# Designing a minibinder against a DUF6985 domain-containing protein from Ruminococcus

Target sequence: MNDIIFGELTYNGEWTKTEHLNLWGKDIDIKIIVSAYENEKPNISQQNAYQKLMTQSDEISKVTLEKLKEYMQENSYDICAYANVDKIPDDVFELVAVTEILFMESGSFGIMCNAKWDSHGIAILCKENDVEVGPQDIVWLEE

Starting binder: MLYFRQLGFYLRRKYKDNPEIKELLSELKDFLTENRKDIKDEDDYVAFLKVEFENAIEDIKEIEARQQ

Predicted starting complex, target first:
């Protein structure tokens, strides 16, 4: 489908596209995922969230990186043990790789990551007024 | 994992106006988050997810029957 905000999306159980963006100071290629059924289009909340991400990427990058670093410091003992490192690295890309950004029906979005301390992945959940970091499961049942 | 993400989306939408079932789904999320890290094998993790979602669906059916 061609969406006026997201552009061309392909349905593979979810509406998806490949996107290139700068996050945390690095140019990355990731999969954009829009939560909707095949007979549906992205809603206005999802469109607004995507537009905000693409036009305010520097601010979103700063806030999400700060929250990720806070989470890693708060859990540093367990993270260092599981990832077999002596300390939390200054460069989060040593432990974390962004793979997908999921746009939920509510307009919240999750930055989905592989992480060396969690074989099932982590996510940075961006809600209207809050950013939460945790296991990737936080986005499956969250509004 | 696509299956479970789709199932989560389905349940959240279907029961968005049912406070009791929304609380159950929140408890499922917390349970999955708290109990997954000791499960290192991928097949065991998928089996864990399947069991927990199936149990939640059965609990939802019981709630719906009672609310009728």
């Amino acid at each position: 489908m061609n969406d006026i905000i997201f552009g061309e999306l392909t349905y593979n159980g979810e509406w998806t596209k490949t996107e290139h963006l700068n996050l945390w100071g690095k140019d990355i290629d990731i999969k954009i995922i829009v939560s909707a059924y095949e007979n549906e289009k992205p809603n206005i909340s999802q469109q607004n969230a995507y537009q905000k991400l693409m036009t305010q990427s520097d601010e979103i990058s700063k806030v999400t990186l700060e929250k990720l670093k806070e989470y890693m410091q708060e859990n540093s003992y367990d993270i260092c043990a599981y990832a077999n490192v002596d300390k939390i690295p200054d460069d989060v890309f040593e432990l974390v790789a962004v793979t997908e950004i999921l746009f939920m029906e509510s307009g919240s979005f999750g930055i989905m990551c592989n992480a060396k301390w969690d074989s099932h992945g982590i996510a940075i959940l961006c809600k209207e007024n809050d950013v939460e970091v945790g296991p990737q499961d936080i986005v499956w049942l969250e509004e | 994992m696509l299956y479970f993400r789709q199932l989560g989306f389905y349940l959240r939408r279907k029961y968005k106006d049912n406070p009791e079932i929304k609380e159950l789904l929140s408890e499922l999320k917390d349970f999955l988050t708290e109990n997954r890290k000791d499960i290192k094998d991928e097949d065991d993790y998928v089996a864990f997810l399947k069991v927990e979602f199936e149990n939640a669906i059965e609990d939802i059916k019981e709630i719906e029957a009672r609310q009728q």

Every structure and binding outcome here is predicted by computer, not measured.

## Step 1: F9T/K29M

Binder F9, in helix 1, rests against target S35, A36, Y37 and E105. Binder K29, in helix 2, touches target I138 and L141 and forms a salt bridge with E142. What happens with threonine and methionine in their place?

Result: Predicted binding is weaker, and the starting binder remains the parent sequence. No reliable pose emerges. Losing either the ring or the charge could be responsible.

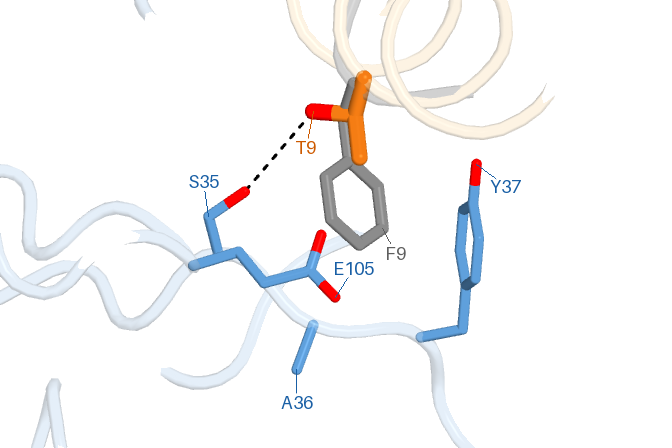
F9T beside target S35, A36, Y37 and E105, with the old side chain gray, the new one orange and target residues blue. These views use one predicted model apiece and draw its polar contacts as dashes; some don't hold up in repeat predictions, and the text doesn't count them.

## Step 2: Q6L/R36T

Binder Q6 hydrogen-bonds to the target's G13 backbone. Binder R36 forms salt bridges with target D118 and D137 and touches H120 and P135. How do leucine and threonine compare?

Result: The modelled interaction gets stronger, and this becomes the parent sequence. L6 lies against target E14, and T36 hydrogen-bonds to target D137. Binder K29 gains a salt bridge to target E132, while binder Y45 loses its hydrogen bond to D137. The helices may settle better, though neither swap can be credited alone.

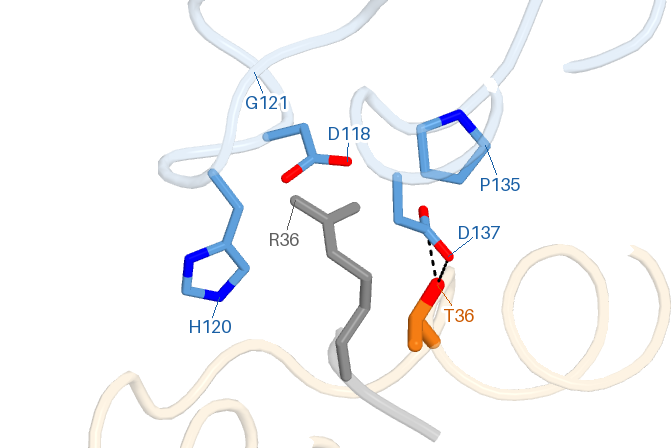
R36T with target D118, H120, P135 and D137.

## Step 3: L28F/L49Y

Binder L28, in helix 2, touches target L141, and binder L49, in helix 3, touches target W140. What do aromatic rings do here?

Result: Predicted binding is much weaker, so both swaps are dropped. F28 still meets L141, and Y49 hydrogen-bonds to target D137 and W140. However, binder F4 loses W140, and binder K29 loses target E132. The added bulk may displace these neighbours.

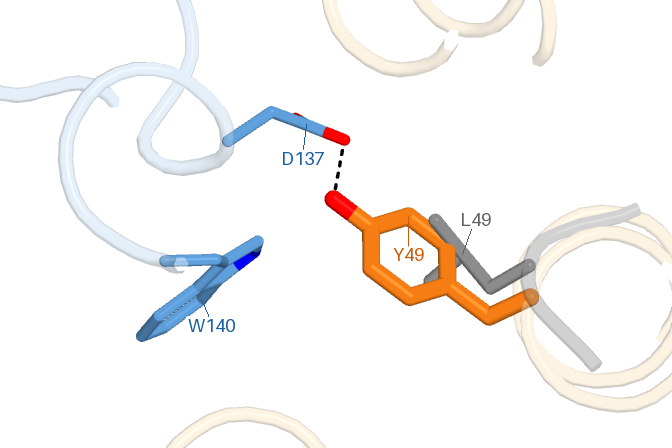
L49Y with target D137 and W140.

## Step 4: K22I/L25F

In binder helix 2, K22 has no lasting target contact and L25 only grazes target L141. How does a more hydrophobic pair fare?

Result: The modelled interaction gets weaker, and the parent sequence stays. I22 makes no lasting contact, while F25 now presses against L141. That closer contact does not explain the loss.

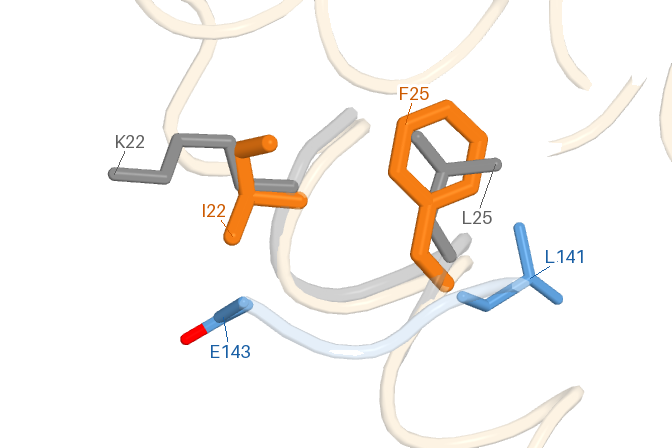
L25F and K22I with target L141 and E143.

## Step 5: L25Y

Binder L25 sits just within reach of target L141. What does a lone swap to tyrosine do?

Result: Predicted binding is far weaker, with no dependable pose, and L25 stays. Both designs with a ring here fare worse, suggesting limited room.

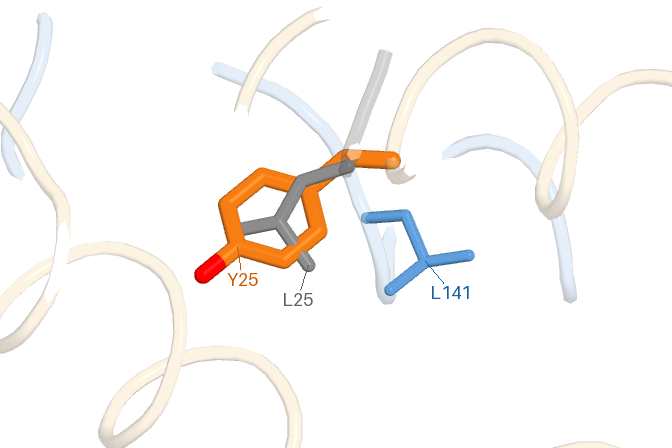
L25Y beside target L141.

## Step 6: T33S

Binder T33, in helix 2, touches target I138, and its backbone hydrogen-bonds to target D137. Does removing a methyl group matter?

Result: The modelled interaction gets much stronger, giving a new parent sequence. S33 keeps the backbone bond and lies against target P135 instead of I138. The smaller side chain probably lets the helix sit more comfortably on this stretch of the target.

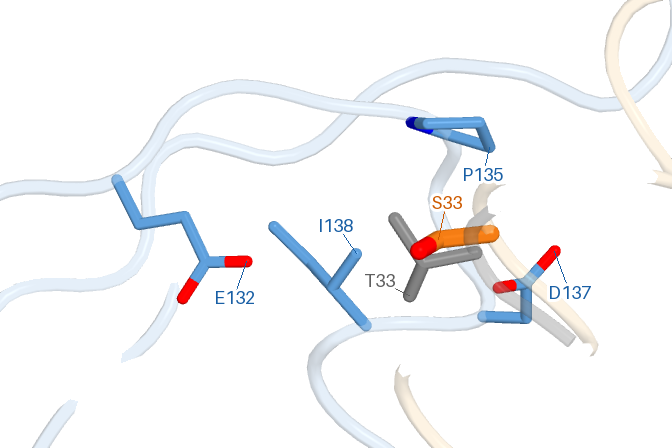
T33S with target E132, P135, D137 and I138.

## Step 7: Y45N

Binder Y45, in helix 3, leans on target H120. What happens with a small polar asparagine?

Result: Predicted binding is much weaker, and the swap is discarded. The binder has no reliable placement, perhaps because asparagine cannot reproduce tyrosine's fit against H120.

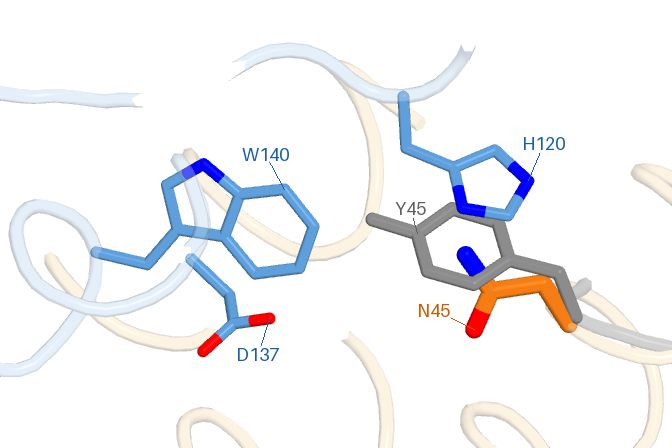
Y45N laid onto the earlier design's pose, with target H120, D137 and W140.

## Step 8: Y45F

Phenylalanine keeps the ring that binder Y45 sets against target H120 but lacks its hydroxyl. How does it compare?

Result: The modelled interaction gets far weaker, with no trustworthy pose, so Y45 remains. The whole tyrosine seems to matter. It has no steady hydrogen bond to the target in the parent sequence, so the contacts leave the hydroxyl's role unexplained.

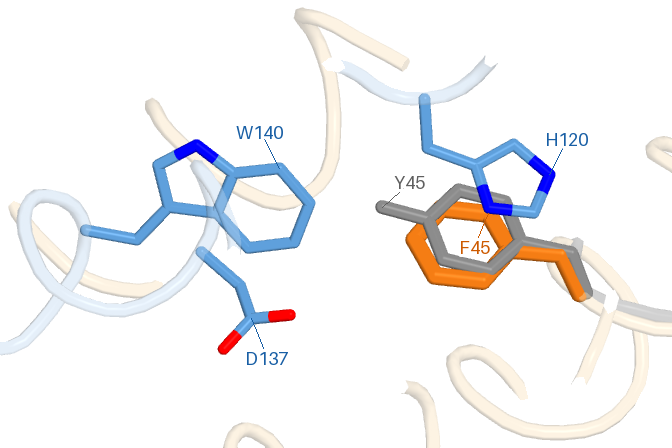
Y45F laid onto the earlier design's pose, with target H120, D137 and W140.

## Step 9: F4V

Binder F4, in helix 1, lies against target W140. What is the effect of valine?

Result: Predicted binding is much weaker, the pose is uncertain, and F4 is kept. Valine is probably too short to cover the tryptophan, and it also suits helices less well.

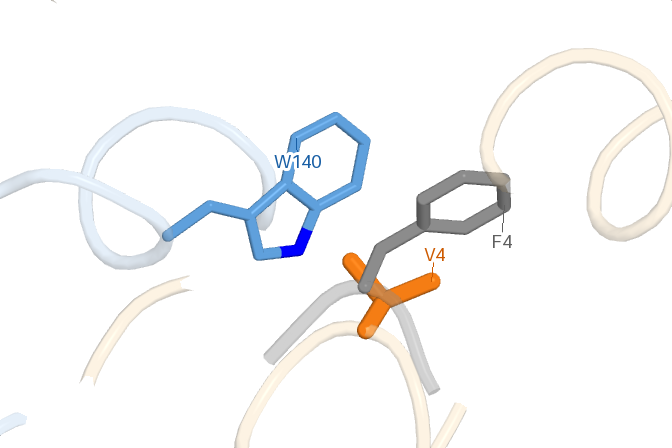
F4V beside target W140.

## Step 10: L2K/S26N

Binder L2, in helix 1, brushes target N12 and E14. Binder S26, in helix 2, has no lasting target contact. What do lysine and asparagine bring?

Result: The modelled interaction gets weaker, and neither swap is kept. K2 touches E14 and hydrogen-bonds to the N12 backbone, while N26 grazes target E143. Binder R12 trades its hydrogen bonds to the target's W140 and E142 backbone for bonding to that of L141, which may outweigh the gains.

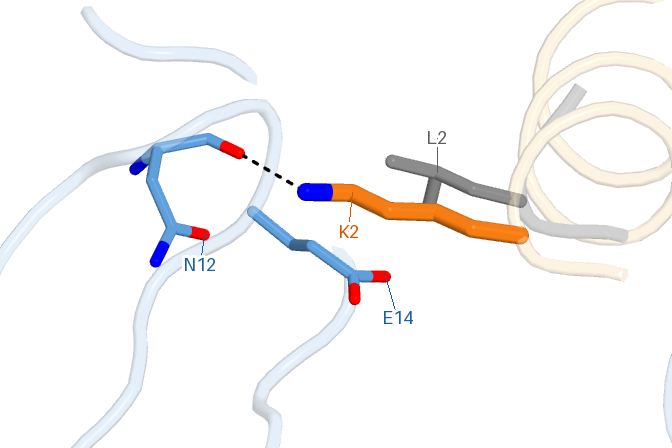
L2K with target N12 and E14.

## Step 11: K29A/F53W

Binder K29 forms salt bridges with target E132 and E142 and touches I138 and L141, though it lies near the like-charged K127. Binder F53, in helix 3, meets target W140 and L141. What follows from shrinking one and enlarging the other?

Result: Predicted binding is far weaker, with no reliable pose, and the parent sequence stands. Lost salt bridges, crowding by tryptophan, or both could be the cause.

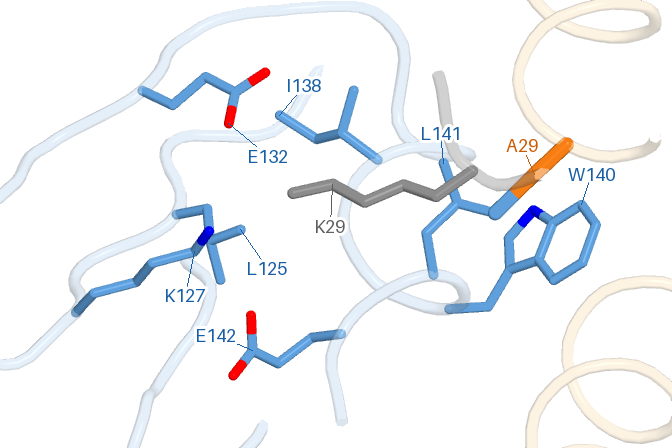
K29A with target L125, K127, E132, I138, L141 and E142.

## Step 12: D38K/V46I

Neither binder D38, in helix 2, nor binder V46, in helix 3, steadily touches the target. Do a charge reversal and a slightly larger hydrophobic side chain change anything?

Result: The modelled interaction gets stronger, and both swaps enter the parent sequence. Neither new residue makes a lasting target contact, but binder T36 now also nestles against target D137. The benefit may be indirect, through better internal packing or a charge better suited to this acidic target.

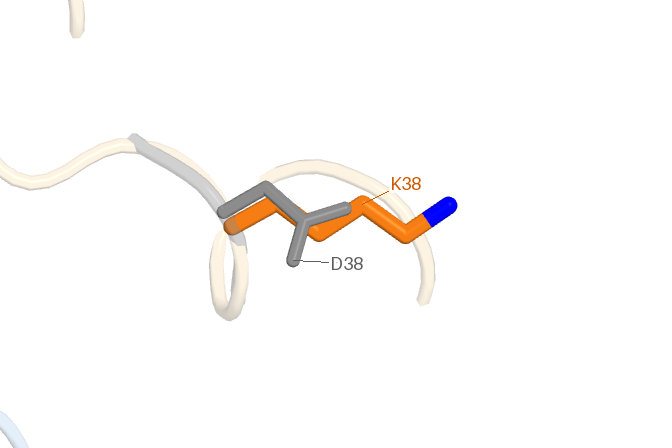
D38K, with no target residue close enough to be drawn.

## Step 13: R5V/R13H

In binder helix 1, R5 forms a salt bridge with target E14 and touches W140, while R13 pairs with target E40 and E105. How do valine and histidine perform?

Result: Predicted binding is much weaker, no convincing pose appears, and both arginines stay. Valine and a largely neutral histidine probably cannot replace the salt bridges, though their effects are not separated.

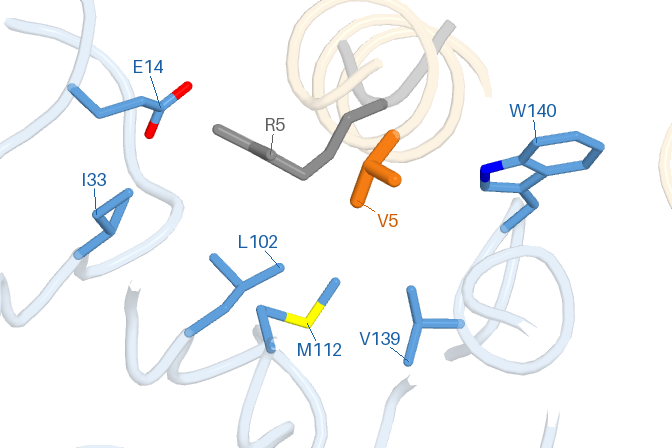
R5V with target E14, L102 and W140.

## Step 14: E52Q

Binder E52, in helix 3, has no lasting target contact. What does neutralizing it do?

Result: Predicted binding is about the same, and the parent sequence is retained. Q52 also makes no steady contact. Binder K22 gains a salt bridge to target E143, without evident benefit.

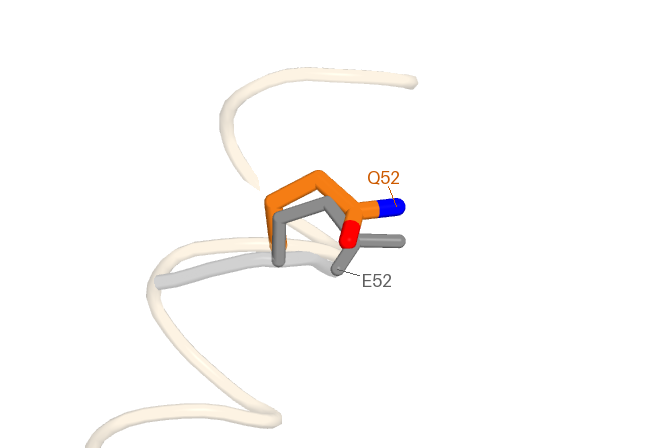
E52Q, with no target residue close enough to be drawn.

## Step 15: F9Y/Y45Q

Binder F9 covers target S35, A36, Y37 and E105, and binder Y45 meets target H120. What happens when the first gains a hydroxyl and the second becomes glutamine?

Result: The modelled interaction gets far weaker, with no dependable pose, and the pair is dropped. Earlier swaps at binder position 45 make Y45Q a suspect.

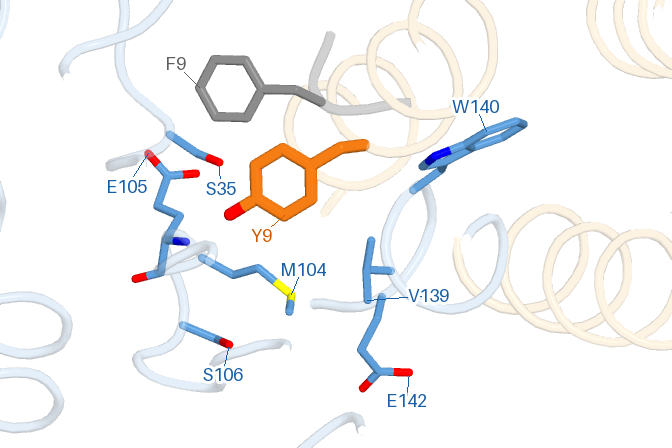
F9Y laid onto the earlier design's pose, with target S35, M104, E105 and W140.

## Step 16: Y45Q

Here only binder Y45, the partner of target H120, changes. How does glutamine do alone?

Result: Predicted binding is much weaker, the pose is again uncertain, and Y45 stays. Neither an amide nor a bare ring seems able to replace tyrosine. This swap could account for step 15, leaving the effect of F9Y unknown.

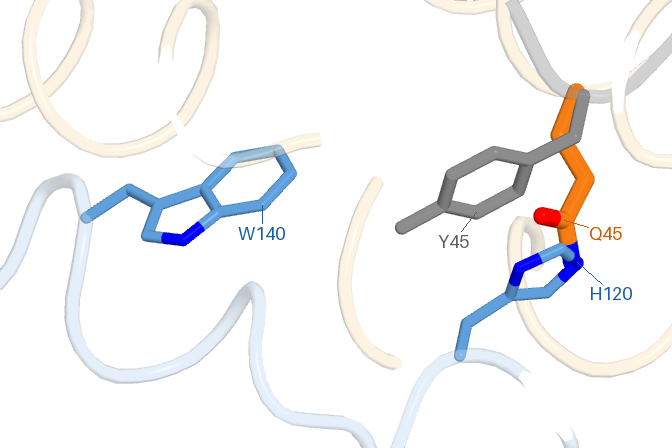
Y45Q laid onto the earlier design's pose, with target H120 and W140.

## Step 17: K37E/F53Q

Binder K37, in helix 2, lightly touches target D118 and P135, while binder F53 rests on target W140 and L141. What do glutamate and glutamine do?

Result: The modelled interaction gets much weaker, no reliable pose is found, and the parent sequence holds. E37 may repel D118, or Q53 may suit the hydrophobic patch poorly.

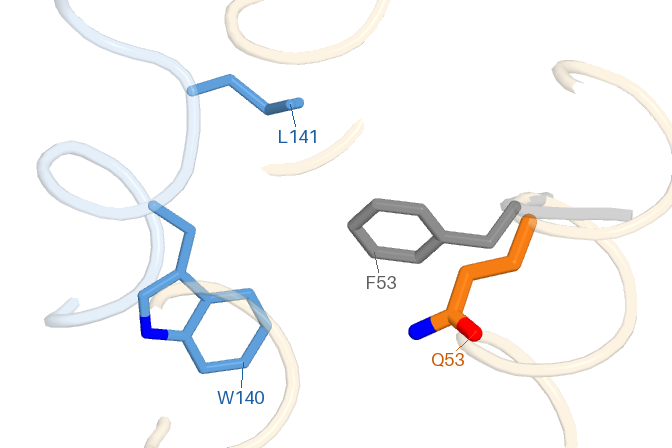
F53Q laid onto the earlier design's pose, with target W140 and L141.

## Step 18: R5I

Binder R5 pairs with target E14 and lies against W140. How does a hydrophobic isoleucine compare?

Result: Predicted binding is far weaker, without a trustworthy pose, so R5 is kept. Like valine in step 13, isoleucine lacks the reach and charge that probably let arginine engage both partners.

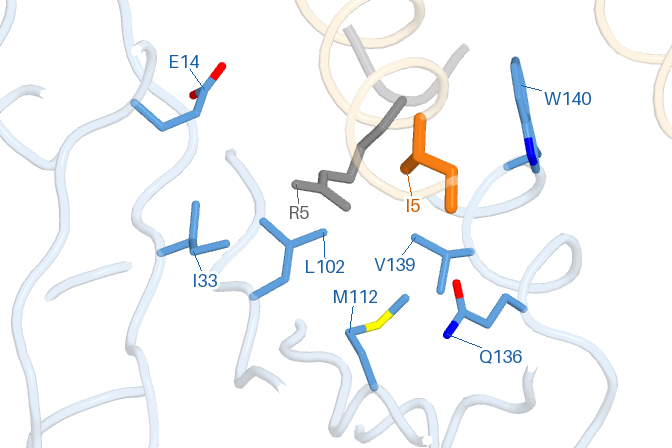
R5I with target E14, L102 and W140.

## Step 19: F9R/L28W

Binder F9 sits on target S35, A36, Y37 and E105, and binder L28 on target L141. What comes of arginine and tryptophan here?

Result: The modelled interaction gets much weaker, the placement is unreliable, and both swaps are discarded. Arginine may fit the phenylalanine's site poorly, or tryptophan may crowd L141.

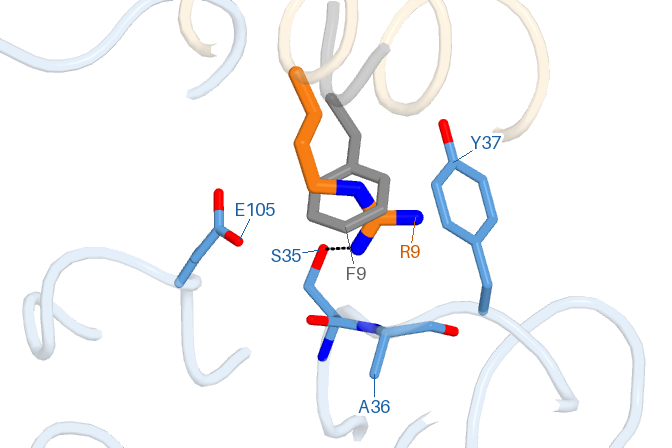
F9R with target S35, A36, Y37 and E105.

## The resulting design

The best design overall comes from step 12 and carries Q6L/T33S/R36T/D38K/V46I. Its predicted binding is much stronger than the starting binder's, and its interface is modelled with confidence.

Final binder: MLYFRLLGFYLRRKYKDNPEIKELLSELKDFLSENTKKIKDEDDYIAFLKVEFENAIEDIKEIEARQQ

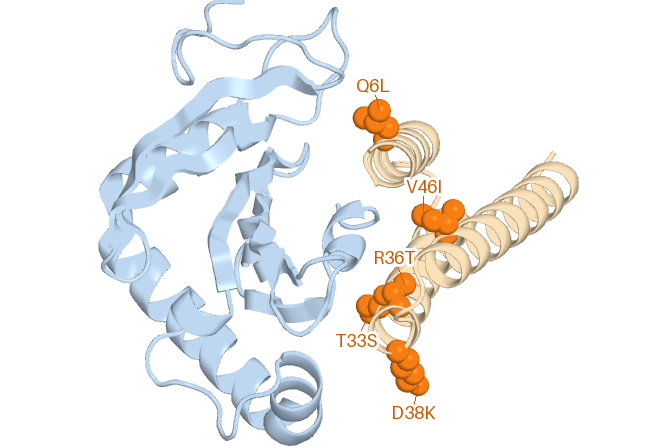
The final complex, with the target pale blue, the binder pale orange and side chains that differ from the start as orange spheres.

## What this target wants

The predictions favor hydrophobic cover for target W140 and L141, supplied by binder M1, F4, L28, L49 and F53. They also favor tyrosine at binder position 45, against target H120, and a small serine at 33, beside target P135 and D137. Binder T36 hydrogen-bonds to D137 and L6 touches target E14, though these two were only tested together.

Around this centre, the predictions favor long, positive side chains. Binder R5 pairs with target E14, R13 with E40 and E105, and K29 with E132 and E142, while R12 hydrogen-bonds to the target backbone. Binder F9 covers target S35 to Y37. Of these positions, only R5 was changed alone, so the case for the others is less certain.

The predictions argue against replacing binder Y45, shrinking F4 or putting a branched hydrophobic residue in place of R5. Designs with added aromatic bulk at binder positions 25, 28, 49 or 53 also fare worse, mostly in paired swaps, even where they add contacts.